# A minibinder against a Hemophilus-specific protein from Pasteurellaceae

Target sequence: MSNYVKTELSEQFRIVAVEFDLEDNRIFELGERINAEYEVAYMNGYNWAAFLRAYLSIYRPSLLELLEEDPEAECYYVTYPLSEKSKEKARELKNIIVYLVENEDEILNFIGEHIDNIEWD

Starting binder, 72 residues: RRFDYRGLSSSIRMLARLLIRQGFYPERDEETGDWFAYKTDPNDPDGSERLPNGPIITPEGFRALLADFREI

Modelled complex:
Amino acid sequence: MSNYVKTELSEQFRIVAVEFDLEDNRIFELGERINAEYEVAYMNGYNWAAFLRAYLSIYRPSLLELLEEDPEAECYYVTYPLSEKSKEKARELKNIIVYLVENEDEILNFIGEHIDNIEWD
Amino acid sequence: RRFDYRGLSSSIRMLARLLIRQGFYPERDEETGDWFAYKTDPNDPDGSERLPNGPIITPEGFRALLADFREI
């Protein structure tokens, strides 16, 4: 049931990537529930990137090191340079996303507590 | 013009993003269904016009790049 987030690598491009698909109905509906509670949180890919950046900065700041974000409206997409460590970091980030999707109250509580620290724009 | 990612598989979306960042524009041949990409003119504001005599990533090359992606 967690096929909405994937980790992949490319040897030719020397990257490890995490792609969080916001077009999945479960994720879209989650975003709508978050937006119902917080008007600023449209929960497109830019908002998910802003939320995750803030969340990781507090709980897993090592996952932000060397992370390159390239989100868009329909997708949260990030990459690390390819390495064994980056493979582990990508798996951890995927697991954190799955955890948050499955524990919606943690998302809502975090946003409420940290709303001024999340760069929504 | 911005590339339309809707309805594409995860691997094609990932490859398309990487190609666009390198100045290529991915395209699907309507008759064959095969993907290819062409180098774009750096002076084009939309980033989609072909660079005259520029390099092309053939369908075979595109398939090889796709095959390089693997889930971990």

All structures and outcomes described here come from computation, and none has been checked by experiment.

The site spans several strands of the target and their adjoining loops. Binder helix 1 sets M14, L15 and L18 against a patch that includes target F13, I15, A17 and Y77, while its arginines pair with target E19, E68, D70 and E72. Helix 2 leads into a C-terminal tail that runs along target T7 to S10.

Each mutant is made from the running best, initially the starting binder, and compared with it. Residues belong to the binder unless marked as the target's.

## The end of helix 2 and the tail

What D68N is predicted to do to binding is weaken it. D68, at the end of helix 2, hydrogen-bonds to target S10 and to the backbone of target E11 and Q12. The mutant cannot be placed reliably, but a neutral amide probably holds this loop less well than a carboxylate, a strong acceptor for backbone NH groups.

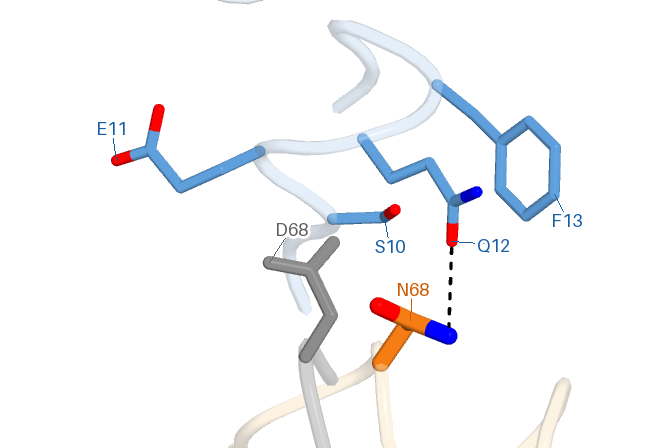
D68N beside target S10, E11, Q12 and F13, with the old side chain gray, the new one orange and target residues blue. Here and below, any dashes link polar atoms that lie close in one sampled model; the text goes by what most predictions agree on, which may be fewer bonds.

R6E/R70A is expected to weaken the complex. Loop residue R6 only grazes target E23, whereas R70, in the tail, forms a salt bridge with target E11 and pairs its backbone with target L9. The new arrangement is uncertain. Both changes remove positive charge near acidic residues, and either could be responsible.

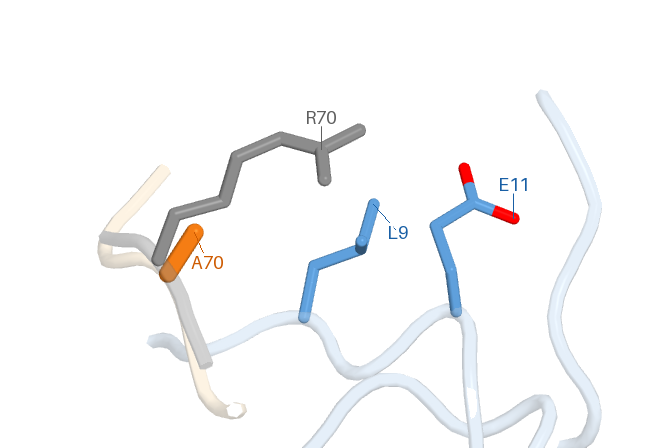
R70A with target L9 and E11.

With S11H/I72H, predicted binding is down against the running best. S11, in helix 1, hardly meets target E8. The terminal I72 hydrogen-bonds through its backbone to target T7 and rests against target T7, L9 and K87. No dependable pose emerges. A polar imidazole may suit that spot less well than isoleucine, though the changes cannot be separated.

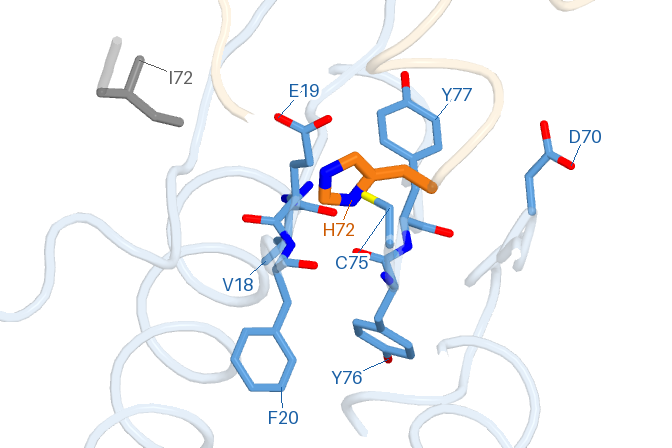
I72H, overlaid on the earlier pose, with target residues including E19, D70, C75 and Y77.

The modelled effect of D68H/F69L is to weaken binding. It replaces the carboxylate that holds target S10 to Q12, along with the tail's aromatic ring lying on target S10. The new contacts are unresolved. Given D68N, losing the aspartate could suffice, so the effect of leucine remains unknown.

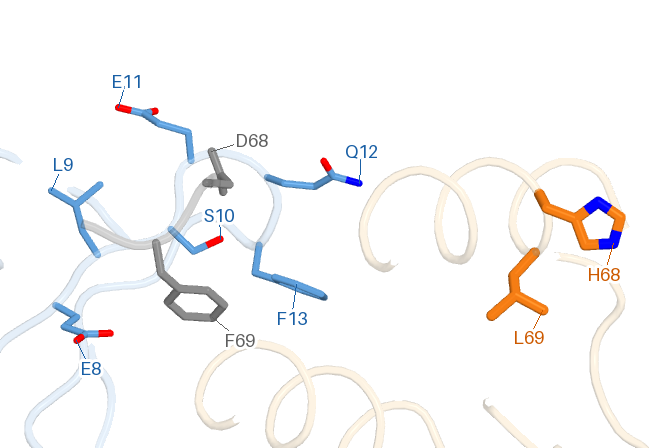
D68H/F69L, overlaid on the earlier pose, with target E8 through F13.

## The face of helix 1

S11R/R21K is expected to strengthen the complex greatly. Where serine made only glancing contact, R11 lies against target E8 and forms a salt bridge with it. K21 keeps the bridges that arginine made to target E68 and D70, while R70 stops packing against target L9. The added charge pair is a plausible source of the gain, although neither change is tested alone. This mutant becomes the running best.

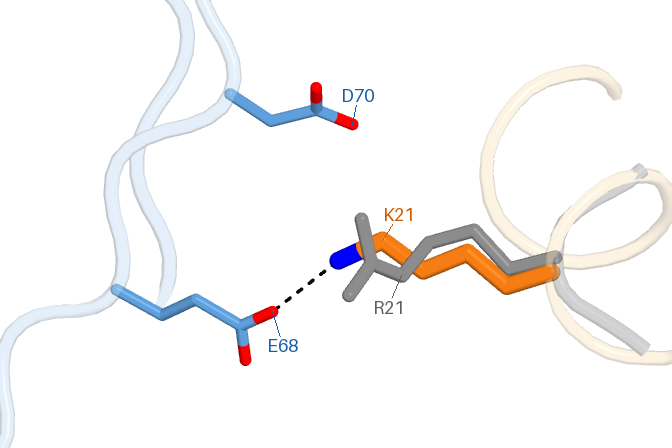
R21K with target E68 and D70.

With R17Y/I72P, computed binding falls far below the running best. R17 bridges to target E72 and leans on target Y77, and the backbone of I72 pairs with target T7. The mutant has no trustworthy placement, and either change could hurt: tyrosine lacks the charge, and proline lacks the backbone NH used in strand pairing.

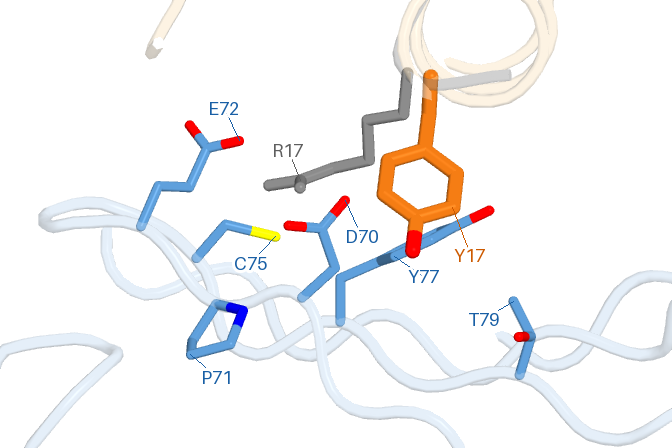
R17Y, overlaid on the earlier pose, with target residues including D70, E72 and Y77.

What L18R does to predicted binding is weaken it sharply. L18 sits against target F13 and I15, a nonpolar surface well matched to leucine. Where arginine would settle is unclear, but burying its charge here would probably be costly, even with acidic residues nearby.

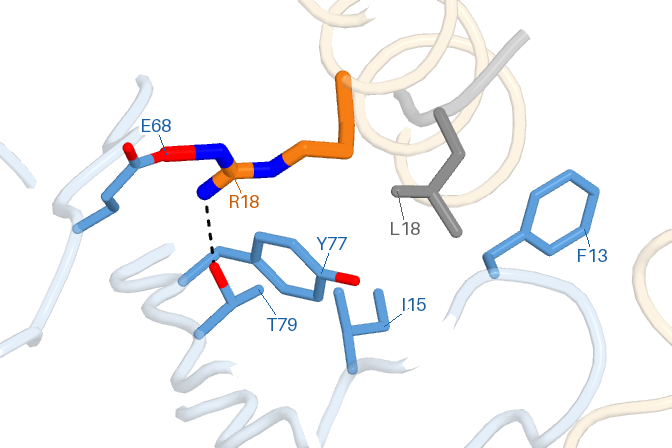
L18R with target F13, I15, E68, Y77 and T79.

## The tail along the target strand

F69R is expected to weaken the complex severely. F69 rests on target S10, and no reliable pose shows what replaces that contact. A long, charged side chain may be hard to accommodate where the tail meets the strand.

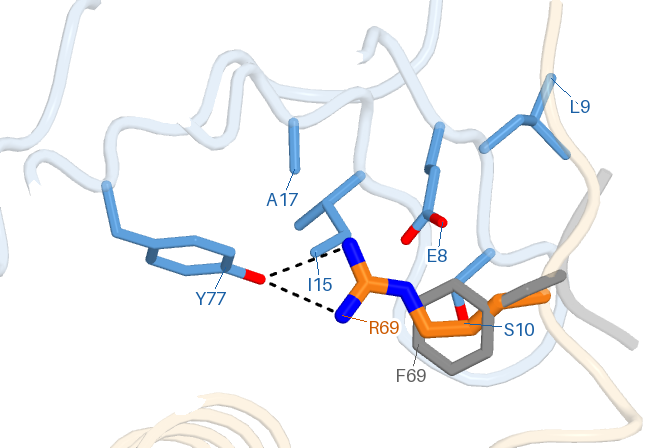
F69R with target E8, L9, S10, I15, A17 and Y77.

R70Q brings predicted binding down from the running best. Glutamine keeps the backbone hydrogen bond to target L9 and packs against that residue, but the bridge to target E11 is gone. The binder also shifts: R11 reaches target E19 and R13 reaches target E72 and E74, while Y5 leaves target E72 and binder S10 leaves target K6 and E19. The new pairings apparently do not repay the losses.

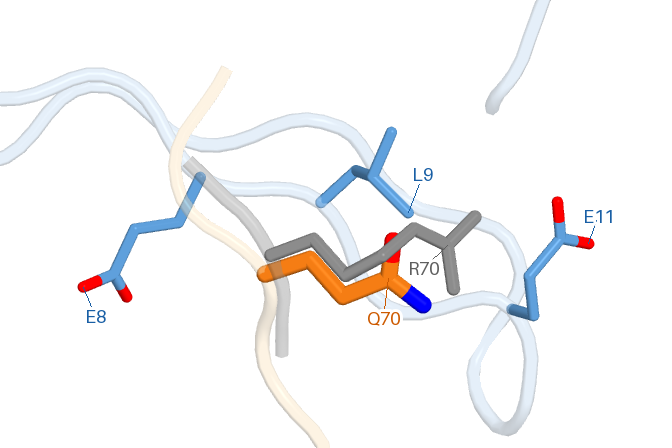
R70Q with target E8, L9 and E11.

## Helix 1 and the loop before it

The computed effect of R13A is to weaken binding greatly. In the running best, R13 lies along target E19 and forms salt bridges with target E19 and D21. The mutant's pose is uncertain, but a methyl group offers neither reach nor charge, which likely explains the drop.

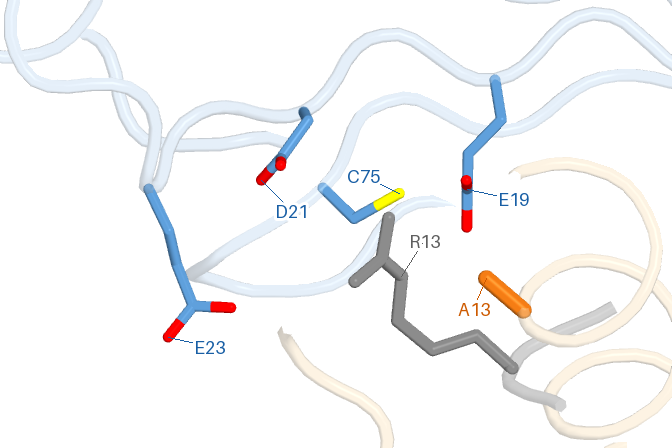
R13A, overlaid on the earlier pose, with target E19, D21, E23 and C75.

M14S is expected to leave the complex much weaker. The flexible methionine fits among target E8, E19 and Y77. Small, polar serine would presumably leave that space unfilled, though there is no firm structure to confirm it.

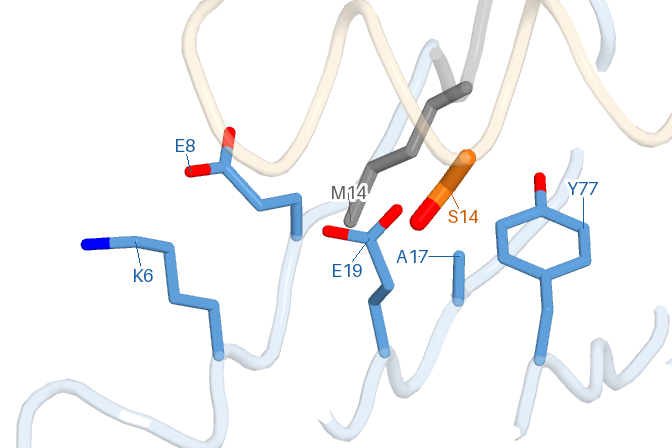
M14S, overlaid on the earlier pose, with target K6, E8, A17, E19 and Y77.

With R6A/K21Q, modelled binding is down against the running best. R6 had rested on target E74, and K21 had bridged to target E68 and D70; neither replacement keeps a lasting contact. Elsewhere, R11 and R13 gain bridges to target E19 and E72, respectively, as Y5 and binder S10 lose contacts. The missing charge at 21 is a reasonable explanation, but R6A may contribute.

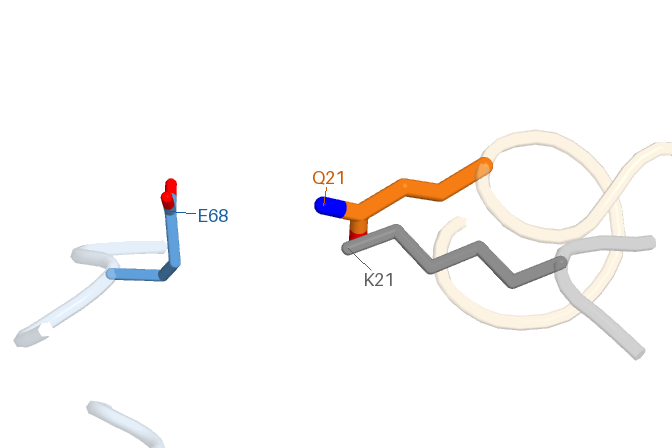
K21Q with target E68, the old binder overlaid on the new pose.

What G7K/R13H is predicted to do to binding is weaken it markedly. Position 7 trades a backbone hydrogen bond to target E23 for a salt bridge to target D21. H13 only brushes target E72, giving up arginine's bridges to target E19 and D21. The parallel with R13A points to position 13, although replacing a loop glycine may carry its own cost.

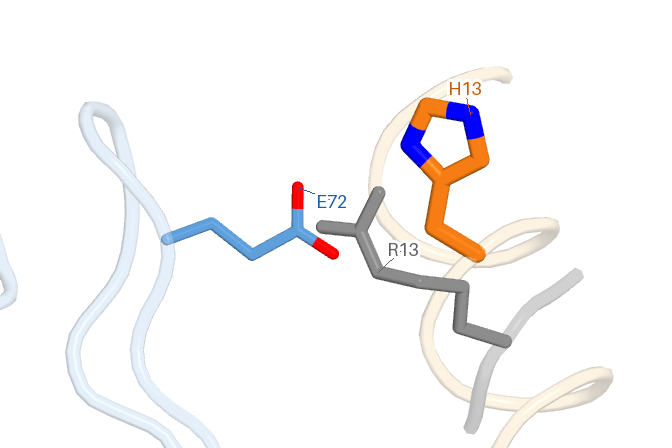
R13H with target E72, the old binder overlaid on the new pose.

## Tail and helix around target E8 and L9

R70G is expected to weaken the complex greatly. R70 pairs with the backbone of target L9 and bridges to target E11, and the mutant's contacts cannot be assigned with confidence. Like glutamine, glycine removes the charge, but it may also loosen the tail, which would account for the larger penalty.

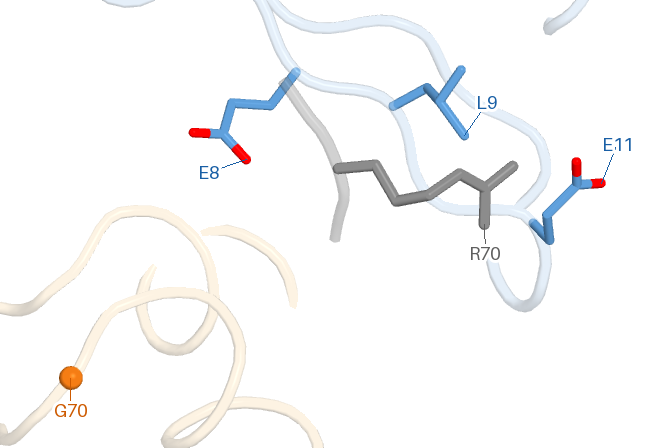
R70G, overlaid on the earlier pose, with target E8, L9 and E11.

With F69V, predicted binding rises far above the running best. Phenylalanine lay on target S10, whereas valine only skims target E8, L9 and S10. Binder S10 moves its hydrogen bond from target E19 to target E8, M14 reaches target L9, and R17 adds a bridge to target E19, while R11 loses its hold on target E8. Valine's own contacts do not explain the gain. Its compact, β-branched side chain may favor an extended tail and let helix 1 settle. This mutant becomes the running best.

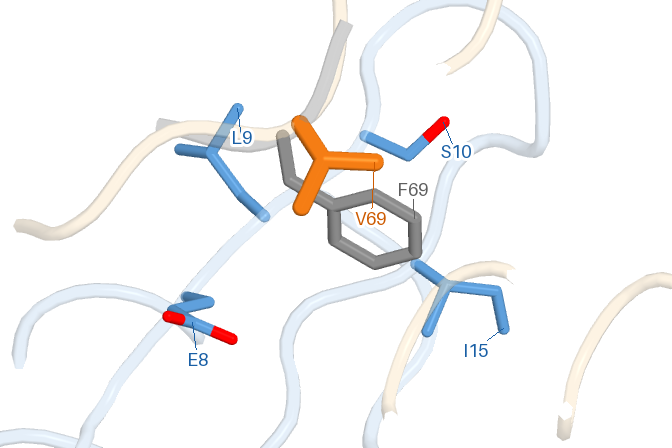
F69V with target E8, L9, S10 and I15.

The modelled effect of R6Y/M14R is to weaken binding severely. Y6 loses the contact that R6 makes with target E23 in the running best. R14 leaves methionine's place against target E8, L9 and A17, bridging instead to target E19 and E72 and lying on target C75 and Y77. Meanwhile, R13 loses target E19. The new bridges seem a poor exchange for nonpolar packing and an established charge pair, though R6Y may share the blame.

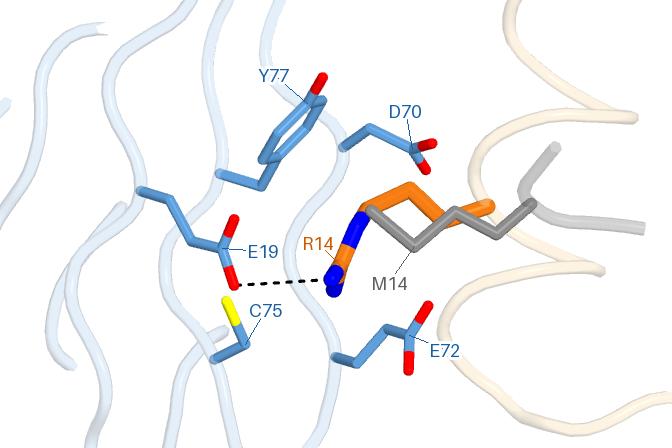
M14R with target E19, D70, E72, C75 and Y77, the old binder overlaid on the new pose.

## The interface as a whole

The best design overall carries S11R/R21K/F69V. It is predicted to bind far better than the start, and its interface is modelled with confidence.

Final sequence: RRFDYRGLSSRIRMLARLLIKQGFYPERDEETGDWFAYKTDPNDPDGSERLPNGPIITPEGFRALLADVREI

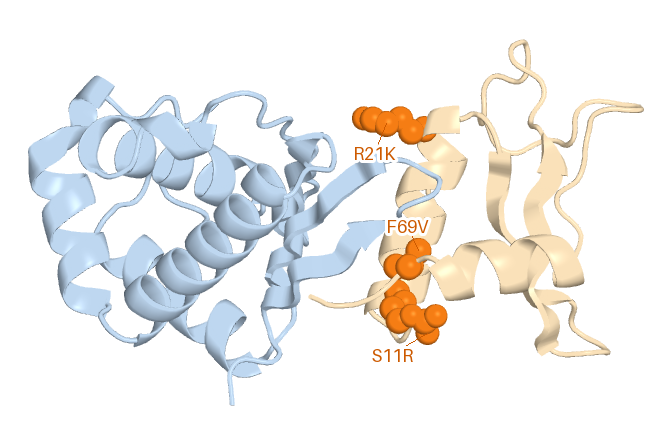
The final complex, with the target pale blue, the binder pale orange and the side chains changed by S11R/R21K/F69V as orange spheres.

The predictions favor a helix with a nonpolar center and a cationic rim. M14, L15 and L18 cover target L9, F13, I15 and A17, while R13, R17 and a basic residue at 21 meet target E19, E68, D70 and E72. Arginine at 11 belongs to a favorable pair of changes, but its salt bridge is absent from the final model.

Toward the C-terminus, they favor aspartate at 68 for the target loop, compact valine at 69, and arginine at 70 for target E11, with the backbones of R70 and I72 paired to the target strand. They disfavor arginine at 18, at 69 and probably at 14, a small polar residue at 14, and loss of the charge at 13, 68 or 70.